Side-chain chemistry at the interface of a minibinder with Leptonema ribonuclease H

This site on ribonuclease H from Leptonema posed a problem of mixed chemistry. A leucine and a tyrosine offered a small hydrophobic surface amid amides, histidines and charges of both signs. A binder had to cover that surface while compensating the surrounding polar groups for any water it displaced.

The target sequence was: MEFYLFCDGASRGNPGPAACAAIIYKNSPDSDALLRLGKVLGTATNNVAEYQGLILGLEGLLDHLAKDGVAPASVSLHIRMDSELIIRQLTGQYKVKHEAMKPLFARAKGMLSQFAAVRPEHVRREFNKEADQLANRHLDGLA

The starting design, a minibinder of 68 residues, was: MTFIVDPNDDDPGSFEVYDQDGNELGTAPDEATAKAIARALAARYPDYYLDERDQPGDNPTLFILRPR

Backbone model:
Amino acid sequence: MEFYLFCDGASRGNPGPAACAAIIYKNSPDSDALLRLGKVLGTATNNVAEYQGLILGLEGLLDHLAKDGVAPASVSLHIRMDSELIIRQLTGQYKVKHEAMKPLFARAKGMLSQFAAVRPEHVRREFNKEADQLANRHLDGLA
Amino acid sequence: MTFIVDPNDDDPGSFEVYDQDGNELGTAPDEATAKAIARALAARYPDYYLDERDQPGDNPTLFILRPR
């Protein structure tokens, strides 16, 4: 059973007013979205907002699986982000340096450990447009 | 080997240069100066070319050294 999580964060001023979003697809990213999630974060850096989008998506997916009686251990999860830094941190290629991101990374890794397989992948922004737009709609107060 | 240019968490408004292992390599008062530091560090490795990955939005810039 496969799920695709696209997530993004937006920050105006870095740090500045921020929001995040996550969009979840079942089986194929070309299908209709299963979940579209977003929230306003207050003041945050871009990197913090990006991690918050990942966490929002992971929490939403885990809640959805629990309601459907699906064990996360039966799920392969594809993570798509336009932040190469964060993807390389999730794959263990880069260490997390900043103190503000360390607890977010630890929380994300804890949730990721529940899945049968996790495939983090950096994608170009044009392939993450829906998550980017959703985060910006929340930031603009239009979501 | 990668150098990363990112806003400095400890001094908002400034930028830092660090490597993939989290080692602090330098700081600068602005992003352009921090990128110049990263490029200067990369130039010390003549057997490598610099793959400079500007990310969309405020995502950190990665300065990736790749073998020639």

All structures and binding outcomes described here were predicted by computer, and none was measured. Each trial made one or more substitutions in the incumbent, the best design up to that point. Substituted residues always belong to the binder, and the partners they contact to the target.

1. D6V replaced Asp6, in the binder's first strand, which hydrogen-bonded to the target's Asn47. For this variant, the predicted strength of binding shrank sharply. No reliable complex emerged, possibly because the valine side chain could form no hydrogen bonds in these partly polar surroundings.

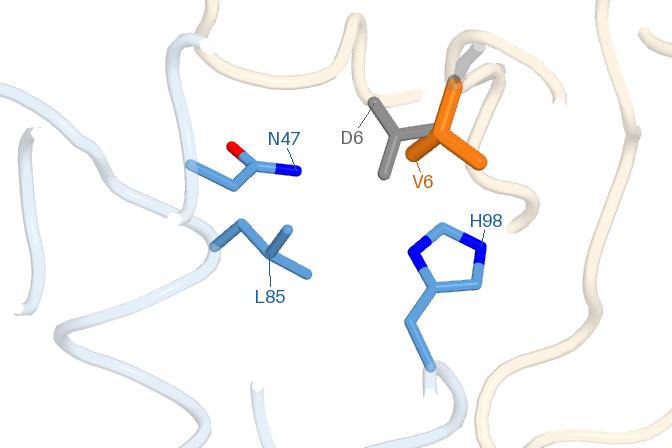
D6V is laid onto the earlier design's pose near Asn47, Leu85 and His98, with the old side chain gray, the new one orange and target residues blue. Each close-up shows one of several predicted models, with close polar atoms joined by dashes; only those that persist from model to model count as bonds in the text.

2. E24K and D58Q altered two loop residues: Glu24 formed a salt bridge with the target's Lys97, and Asp58 lay against Asn14 and Asn46. Introducing the pair brought a decline in predicted binding. The binder's placement became uncertain. Repulsion between the new lysine and Lys97 was a plausible cause, although the two substitutions were not separated.

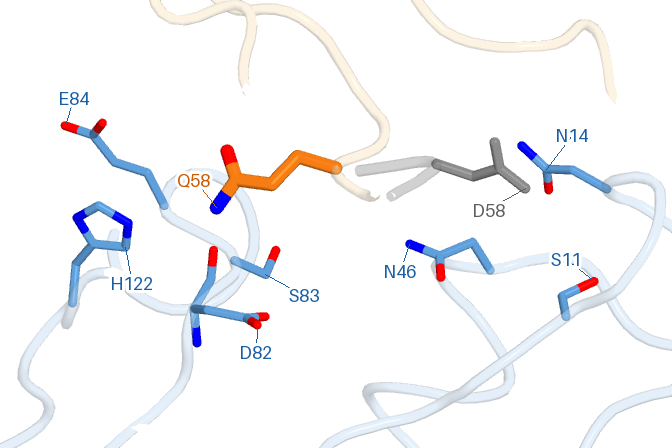
D58Q is overlaid on the earlier pose among target residues including Asn14 and Asn46.

3. I4S, D21N and L62F came together. Ile4, in the first strand, rested on the target's Leu85 and Tyr94; the loop residue Asp21 grazed Lys95; and Leu62, in the fifth strand, met Glu84 and Tyr94. Predicted affinity was greatly diminished relative to the incumbent, and no dependable arrangement was found. A small polar serine and a bulky phenylalanine may each have disturbed the fit around Tyr94.

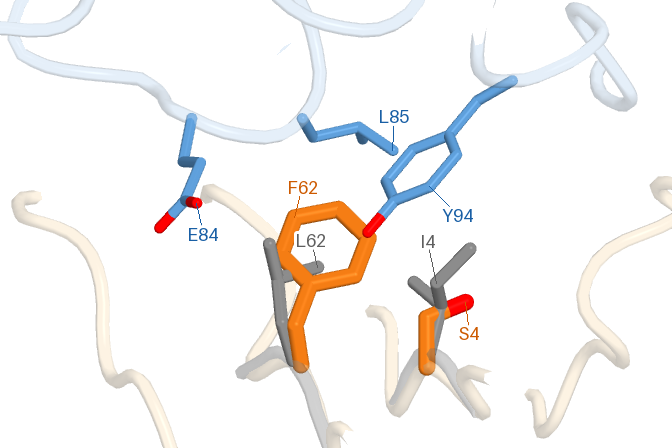
L62F and I4S are superimposed on the earlier pose beside the target's Glu84, Leu85 and Tyr94.

4. D9E and Q55E changed two loop residues, Asp9, which lay against the target's His98, and Gln55, which hydrogen-bonded to His122. Against the incumbent, the advantage in predicted binding went to the variant, and both substitutions were carried forward. Glu9 reached Thr45 as well as His98, whereas Glu55 only brushed Asp82 and His122. The binder's Pro56 and Pro60 lost their packing against Arg125 and Asn47, respectively. The longer reach of Glu9 offered one explanation, but neither substitution was tested alone.

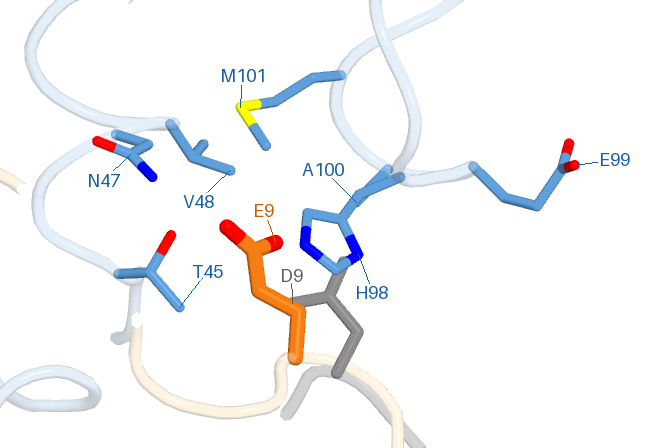
D9E is shown with target residues including Thr45, His98 and Met101.

5. D6V was applied to the new incumbent, in which Asp6 still hydrogen-bonded to the target's Asn47. Given this substitution, the binder was expected to bind far worse. It again lacked a credible docked position, suggesting that a branched, nonpolar side chain suited this spot in neither background.

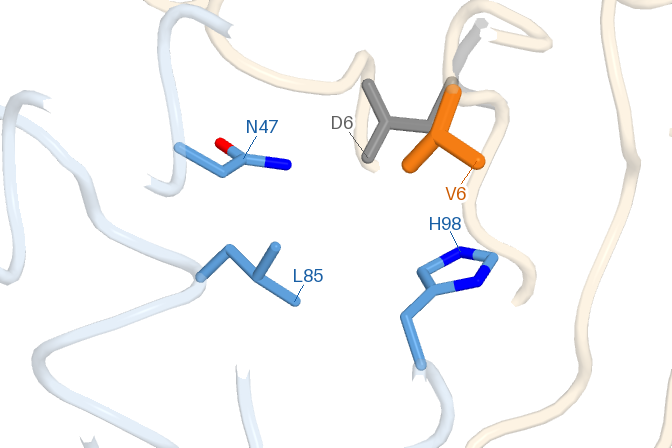
D6V is placed on the earlier pose with the target's Asn47, Leu85 and His98.

6. I64Y replaced Ile64, a fifth-strand residue in marginal contact with the target's Glu84, Arg88 and Tyr94. The computed strength of binding fell. Tyr64 nevertheless packed against and hydrogen-bonded to both Glu84 and Arg88, and the binder's Arg53 and Arg66 no longer lay near the positive charge of Arg88. These apparently favorable changes did not explain the result.

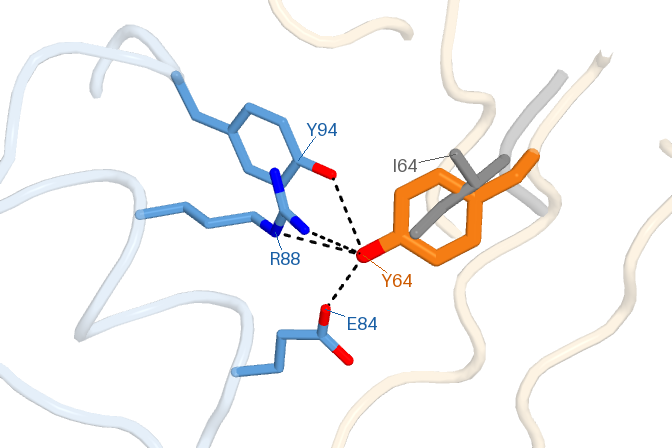
I64Y appears beside the target's Glu84, Arg88 and Tyr94.

7. I4V and E9K changed Ile4, which sat on the target's Leu85 and Tyr94, and Glu9, which contacted Thr45 and His98. Their introduction produced a steep decline in predicted binding, with no well-defined complex. Valine may have covered the hydrophobic patch less fully, and the charge reversal may have suited the neighborhood of His98 poorly; their shares remained unknown.

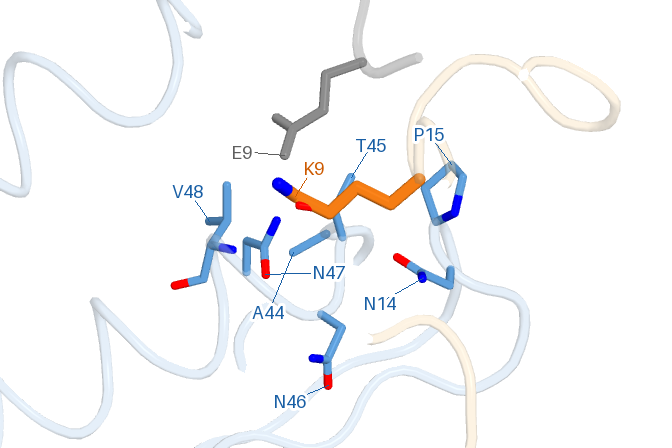
E9K is overlaid on the earlier pose near target residues including Asn14, Thr45 and Asn47.

8. T2F, D58N and P60Y were combined. Thr2, in the first strand, packed against and hydrogen-bonded to the target's Tyr94, while the loop residues Asp58 and Pro60 touched Asn14 and Asn46, and Leu85, respectively. Modelled affinity was far below the incumbent's, and the new contacts could not be trusted. Possible causes included the removal of the threonine hydroxyl and crowding by two aromatic rings.

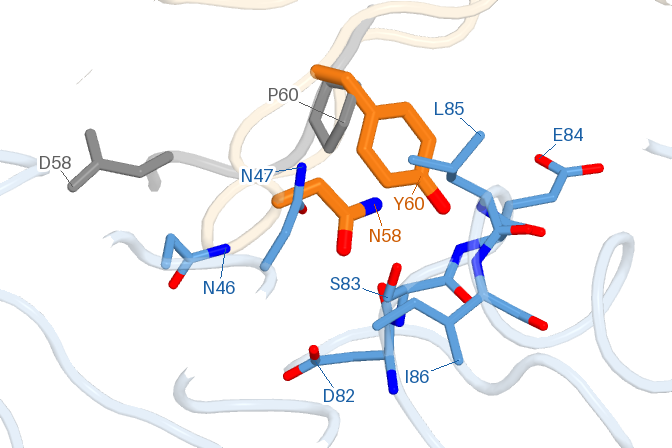
D58N and P60Y are laid onto the earlier pose among target residues including Asn46, Asn47 and Leu85.

9. D6V was paired with G22E. Asp6 hydrogen-bonded to the target's Asn47, and Gly22, in a loop, scarcely reached Lys97. In predicted binding, the incumbent held a large advantage. The variant had no settled orientation on the target. Because D6V alone had done as much, little could be learned about G22E.

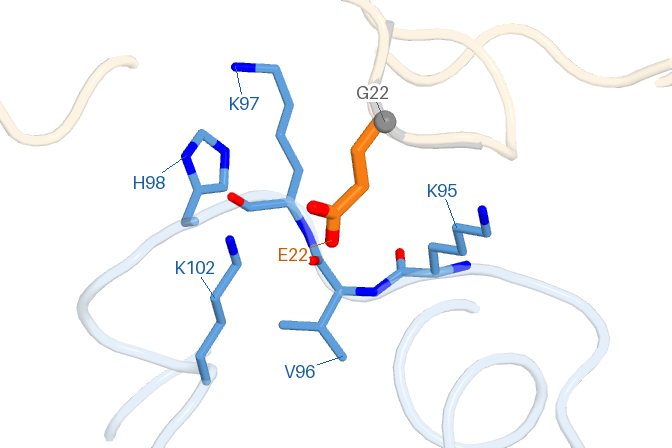
G22E is superimposed on the earlier pose near target residues including Lys95, Lys97 and His98.

10. Y18A and Q20H replaced Tyr18, a second-strand residue lying against the target's Lys97, and Gln20, a loop residue that rested on Tyr94 and shared a main-chain hydrogen bond with Lys95. With these substitutions, the binder was predicted to bind much more weakly. It could not be placed reliably. Removing the ring that covered the lysine's aliphatic stem may have mattered, though the histidine could also have contributed.

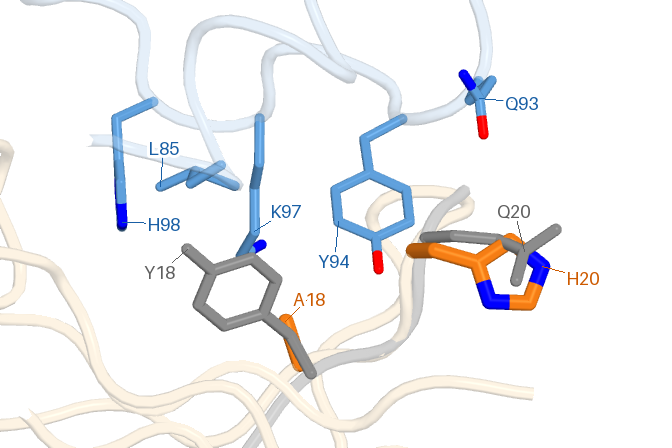
Q20H and Y18A are shown with target residues including Tyr94, Lys97 and His98.

11. L62V altered Leu62, which packed against the target's Glu84 and Tyr94. For this variant, the modelled strength of binding dropped sharply, and no convincing complex formed. Hydrophobicity alone seemed insufficient: valine is shorter and branches nearer the backbone, so it probably could not fill the space that leucine occupied.

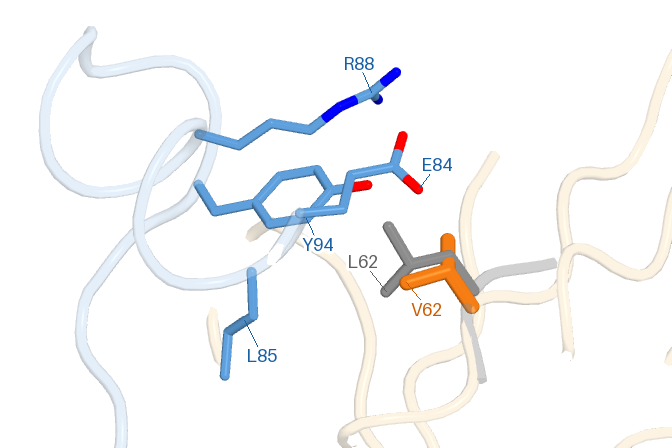
L62V appears with the target's Glu84, Leu85, Arg88 and Tyr94.

12. I4D exchanged Ile4, which lay on the target's Leu85 and Tyr94, for aspartate. Introducing it gave a large decline in predicted binding and left the binding geometry unresolved. A carboxylate here would probably lose hydration without gaining a charged partner, while also giving up the nonpolar packing of isoleucine.

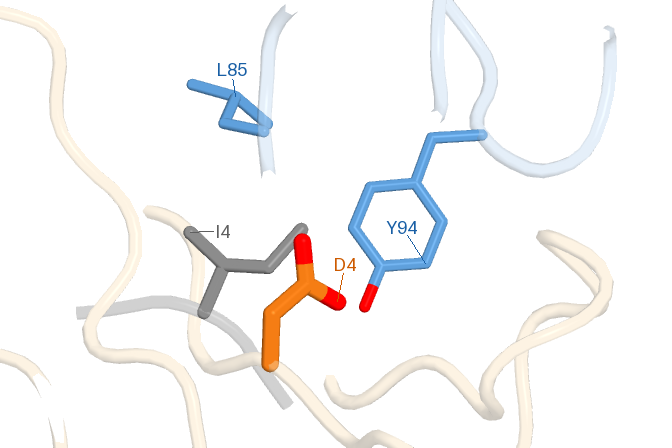
I4D is shown beside the target's Leu85 and Tyr94.

13. I4R and E16D changed Ile4, on the same patch, and Glu16, a second-strand residue that formed a salt bridge with the target's Lys97 and a hydrogen bond with His98. Computed affinity was much diminished, with no trustworthy structure to inspect. By analogy with I4D, a charge on the hydrophobic patch was the likelier cause, although this trial did not isolate it.

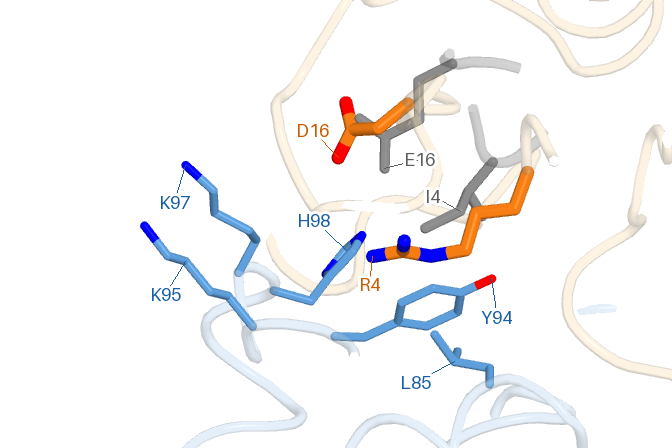
I4R and E16D appear with target residues including Leu85, Tyr94, Lys97 and His98.

14. Q20H was combined with I64T. Gln20 contacted the target's Tyr94 and the backbone of Lys95, while Ile64 lightly touched Glu84, Arg88 and Tyr94. The comparison of predicted binding strongly favored the incumbent. His20 kept the contacts of glutamine, Thr64 skimmed only Glu84, and the binder shifted. Its Asp6 now met His98 and its Pro7 met Asn14 and Pro15, but its Ile4 left Tyr94, its Glu9 left Thr45 and its Arg53 drew away from Arg88. The lost packing may have outweighed the gains, and either substitution could have caused the movement.

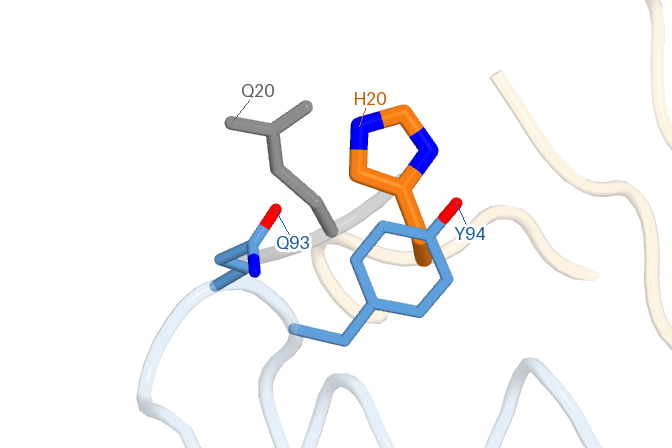
Q20H is shown next to the target's Gln93 and Tyr94.

15. E24D shortened Glu24, which both leaned on the target's Lys97 and formed a salt bridge with it. So modified, the binder was expected to bind about as well as before, and the incumbent stayed. Asp24 kept the salt bridge without the packing, and the backbone of the binder's Pro56 gained a hydrogen bond to Arg125. Charge appeared to matter more than length at position 24.

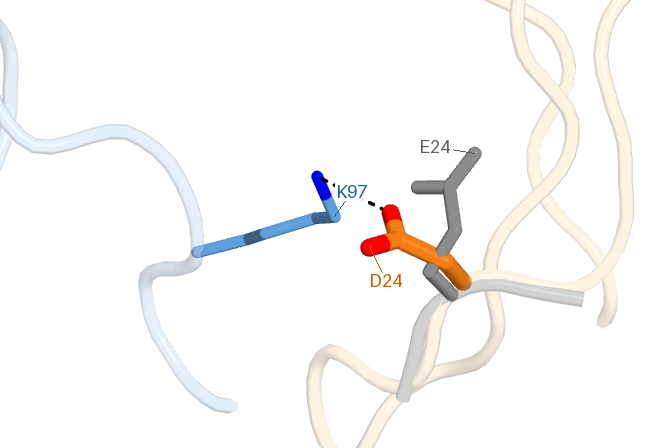
E24D is shown with the target's Lys97.

16. D58E lengthened Asp58, which lay against the target's Asn14 and Asn46. The predicted strength of binding persisted at about the same level, and the substitution was not kept. Glu58 preserved both contacts and added a hydrogen bond to Asn14, whose benefit may have been offset by the cost of ordering a more flexible side chain.

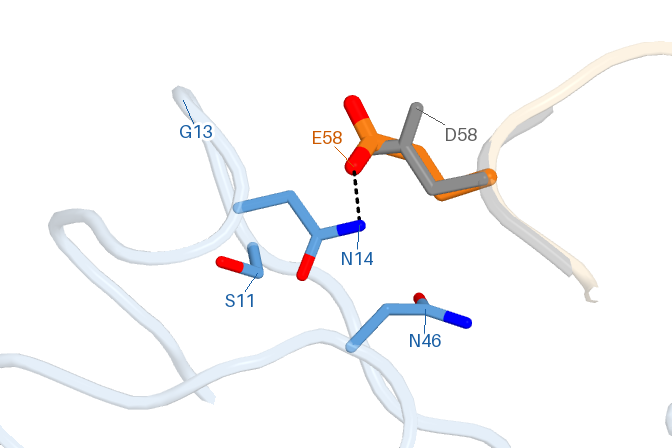
D58E appears among the target's Ser11, Gly13, Asn14 and Asn46.

17. D6Q exchanged Asp6, the hydrogen-bonding partner of the target's Asn47, for glutamine. Introducing it brought an improvement in predicted binding, and the variant became the incumbent. Gln6 kept the bond to Asn47, while the binder's Glu9 gained packing against Met101 and its Asp58 lost contact with Asn14. Read alongside D6V, this suggested that the position favored polarity without needing charge, perhaps because a neutral amide costs less to desolvate than a carboxylate.

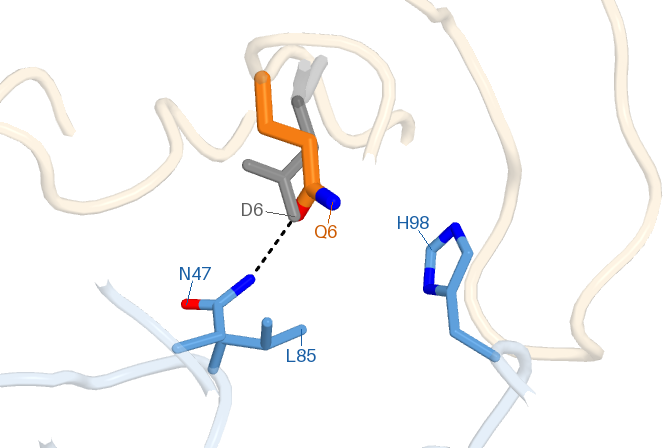
D6Q is shown with the target's Asn47, Leu85 and His98.

18. I4F, E16P and R66V changed three strands. Ile4 lay on the target's Leu85 and Tyr94, Glu16 engaged Lys97 and His98, and Arg66, in the fifth strand, stood near the similarly charged Arg88. Predicted affinity fell far short of the incumbent's, and no clear binding mode remained. Proline removed the acid and could have distorted the strand, while phenylalanine may have crowded the patch. Any relief of repulsion by R66V could not be judged.

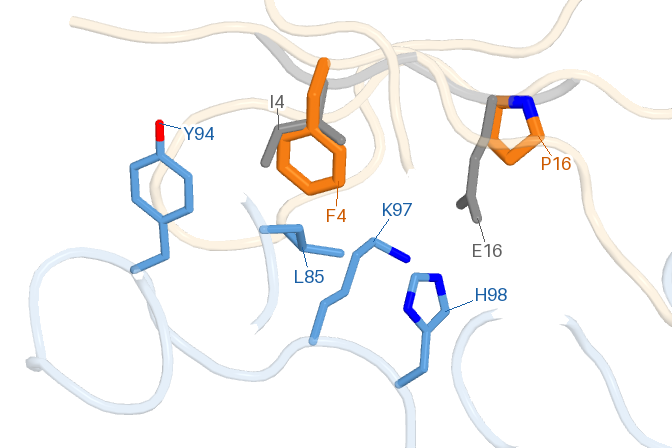
I4F and E16P are laid onto the earlier pose with the target's Leu85, Tyr94, Lys97 and His98.

19. F15W, E16D and Q20N came together. Phe15, in the second strand, had no persistent contact with the target; Glu16 engaged Lys97 and His98; and Gln20 met Tyr94 and the backbone of Lys95. The advantage in predicted binding went to the variant, and all three substitutions were kept. Trp15 likewise made no lasting contact, Asn20 preserved the interactions of glutamine, and Asp16 retained the salt bridge and hydrogen bond while also packing against His98. The binder's Gln6 and Asp10 came to rest on His98 too, and Asp10 hydrogen-bonded to the backbone of Glu99. In exchange, Gln6 lost its bond to Asn47, and the binder's Pro12 and Tyr18 parted from Pro15 and His98, respectively. Shorter side chains may have allowed a closer fit around His98, but no single substitution could be credited.

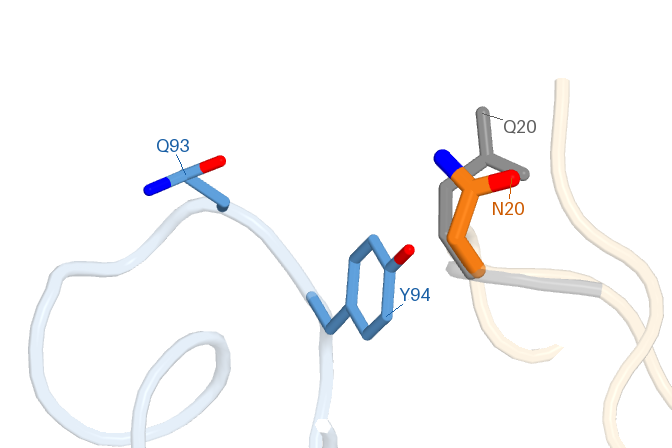
Q20N appears beside the target's Gln93 and Tyr94.

The best design overall was that of trial 19, which carried D6Q, D9E, F15W, E16D, Q20N and Q55E. It was predicted to bind far better than the starting design, and its interface was modelled with confidence.

Its sequence was: MTFIVQPNEDDPGSWDVYDNDGNELGTAPDEATAKAIARALAARYPDYYLDERDEPGDNPTLFILRPR

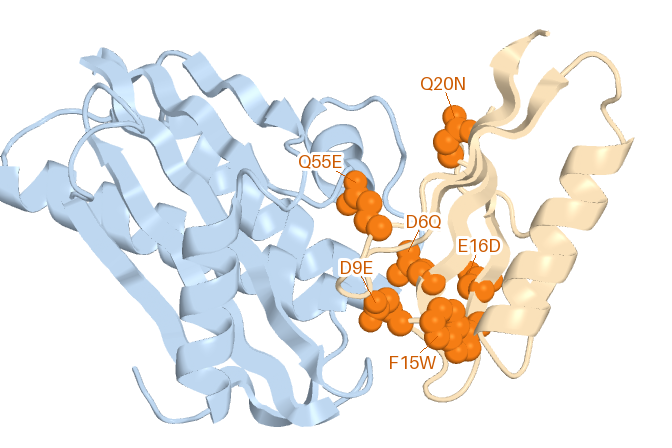
The whole final complex is shown with the target pale blue, the binder pale orange and the side chains that differ from the start as orange spheres.

Taken together, the predictions favored a binder that covered the target's Leu85 and Tyr94 with well-fitted aliphatic side chains. The binder's Ile4 and Leu62 had the clearest support, since a single substitution at either sharply reduced predicted binding. Its Thr2, Asn20 and Pro60 completed the packing around this patch, with Asn20 also pairing with the backbone of Lys95.

Around that center, the predictions favored polar and acidic groups. The target's Lys97 was met by Tyr18 and by acids at binder positions 16 and 24, the latter accepting either aspartate or glutamate. Gln6, Glu9, Asp10 and Asp16 of the binder gathered around His98, and glutamine was the best residue tried at position 6. On the other flank, the binder's Arg53 paired with Glu84, Glu55 bonded to His122, Pro56 met Arg125, and Asn59 bonded to Asn46 and Asp82, although none of these was tested alone. Either acid served at position 58.

The predictions disfavored valine at positions 6 and 62, aspartate at position 4 and tyrosine at position 64. Combined substitutions also argued, less directly, against charge reversal at positions 9 and 24, histidine at position 20, proline in the second strand and new aromatic bulk over the hydrophobic patch. An added hydrogen bond did not in itself ensure better predicted binding.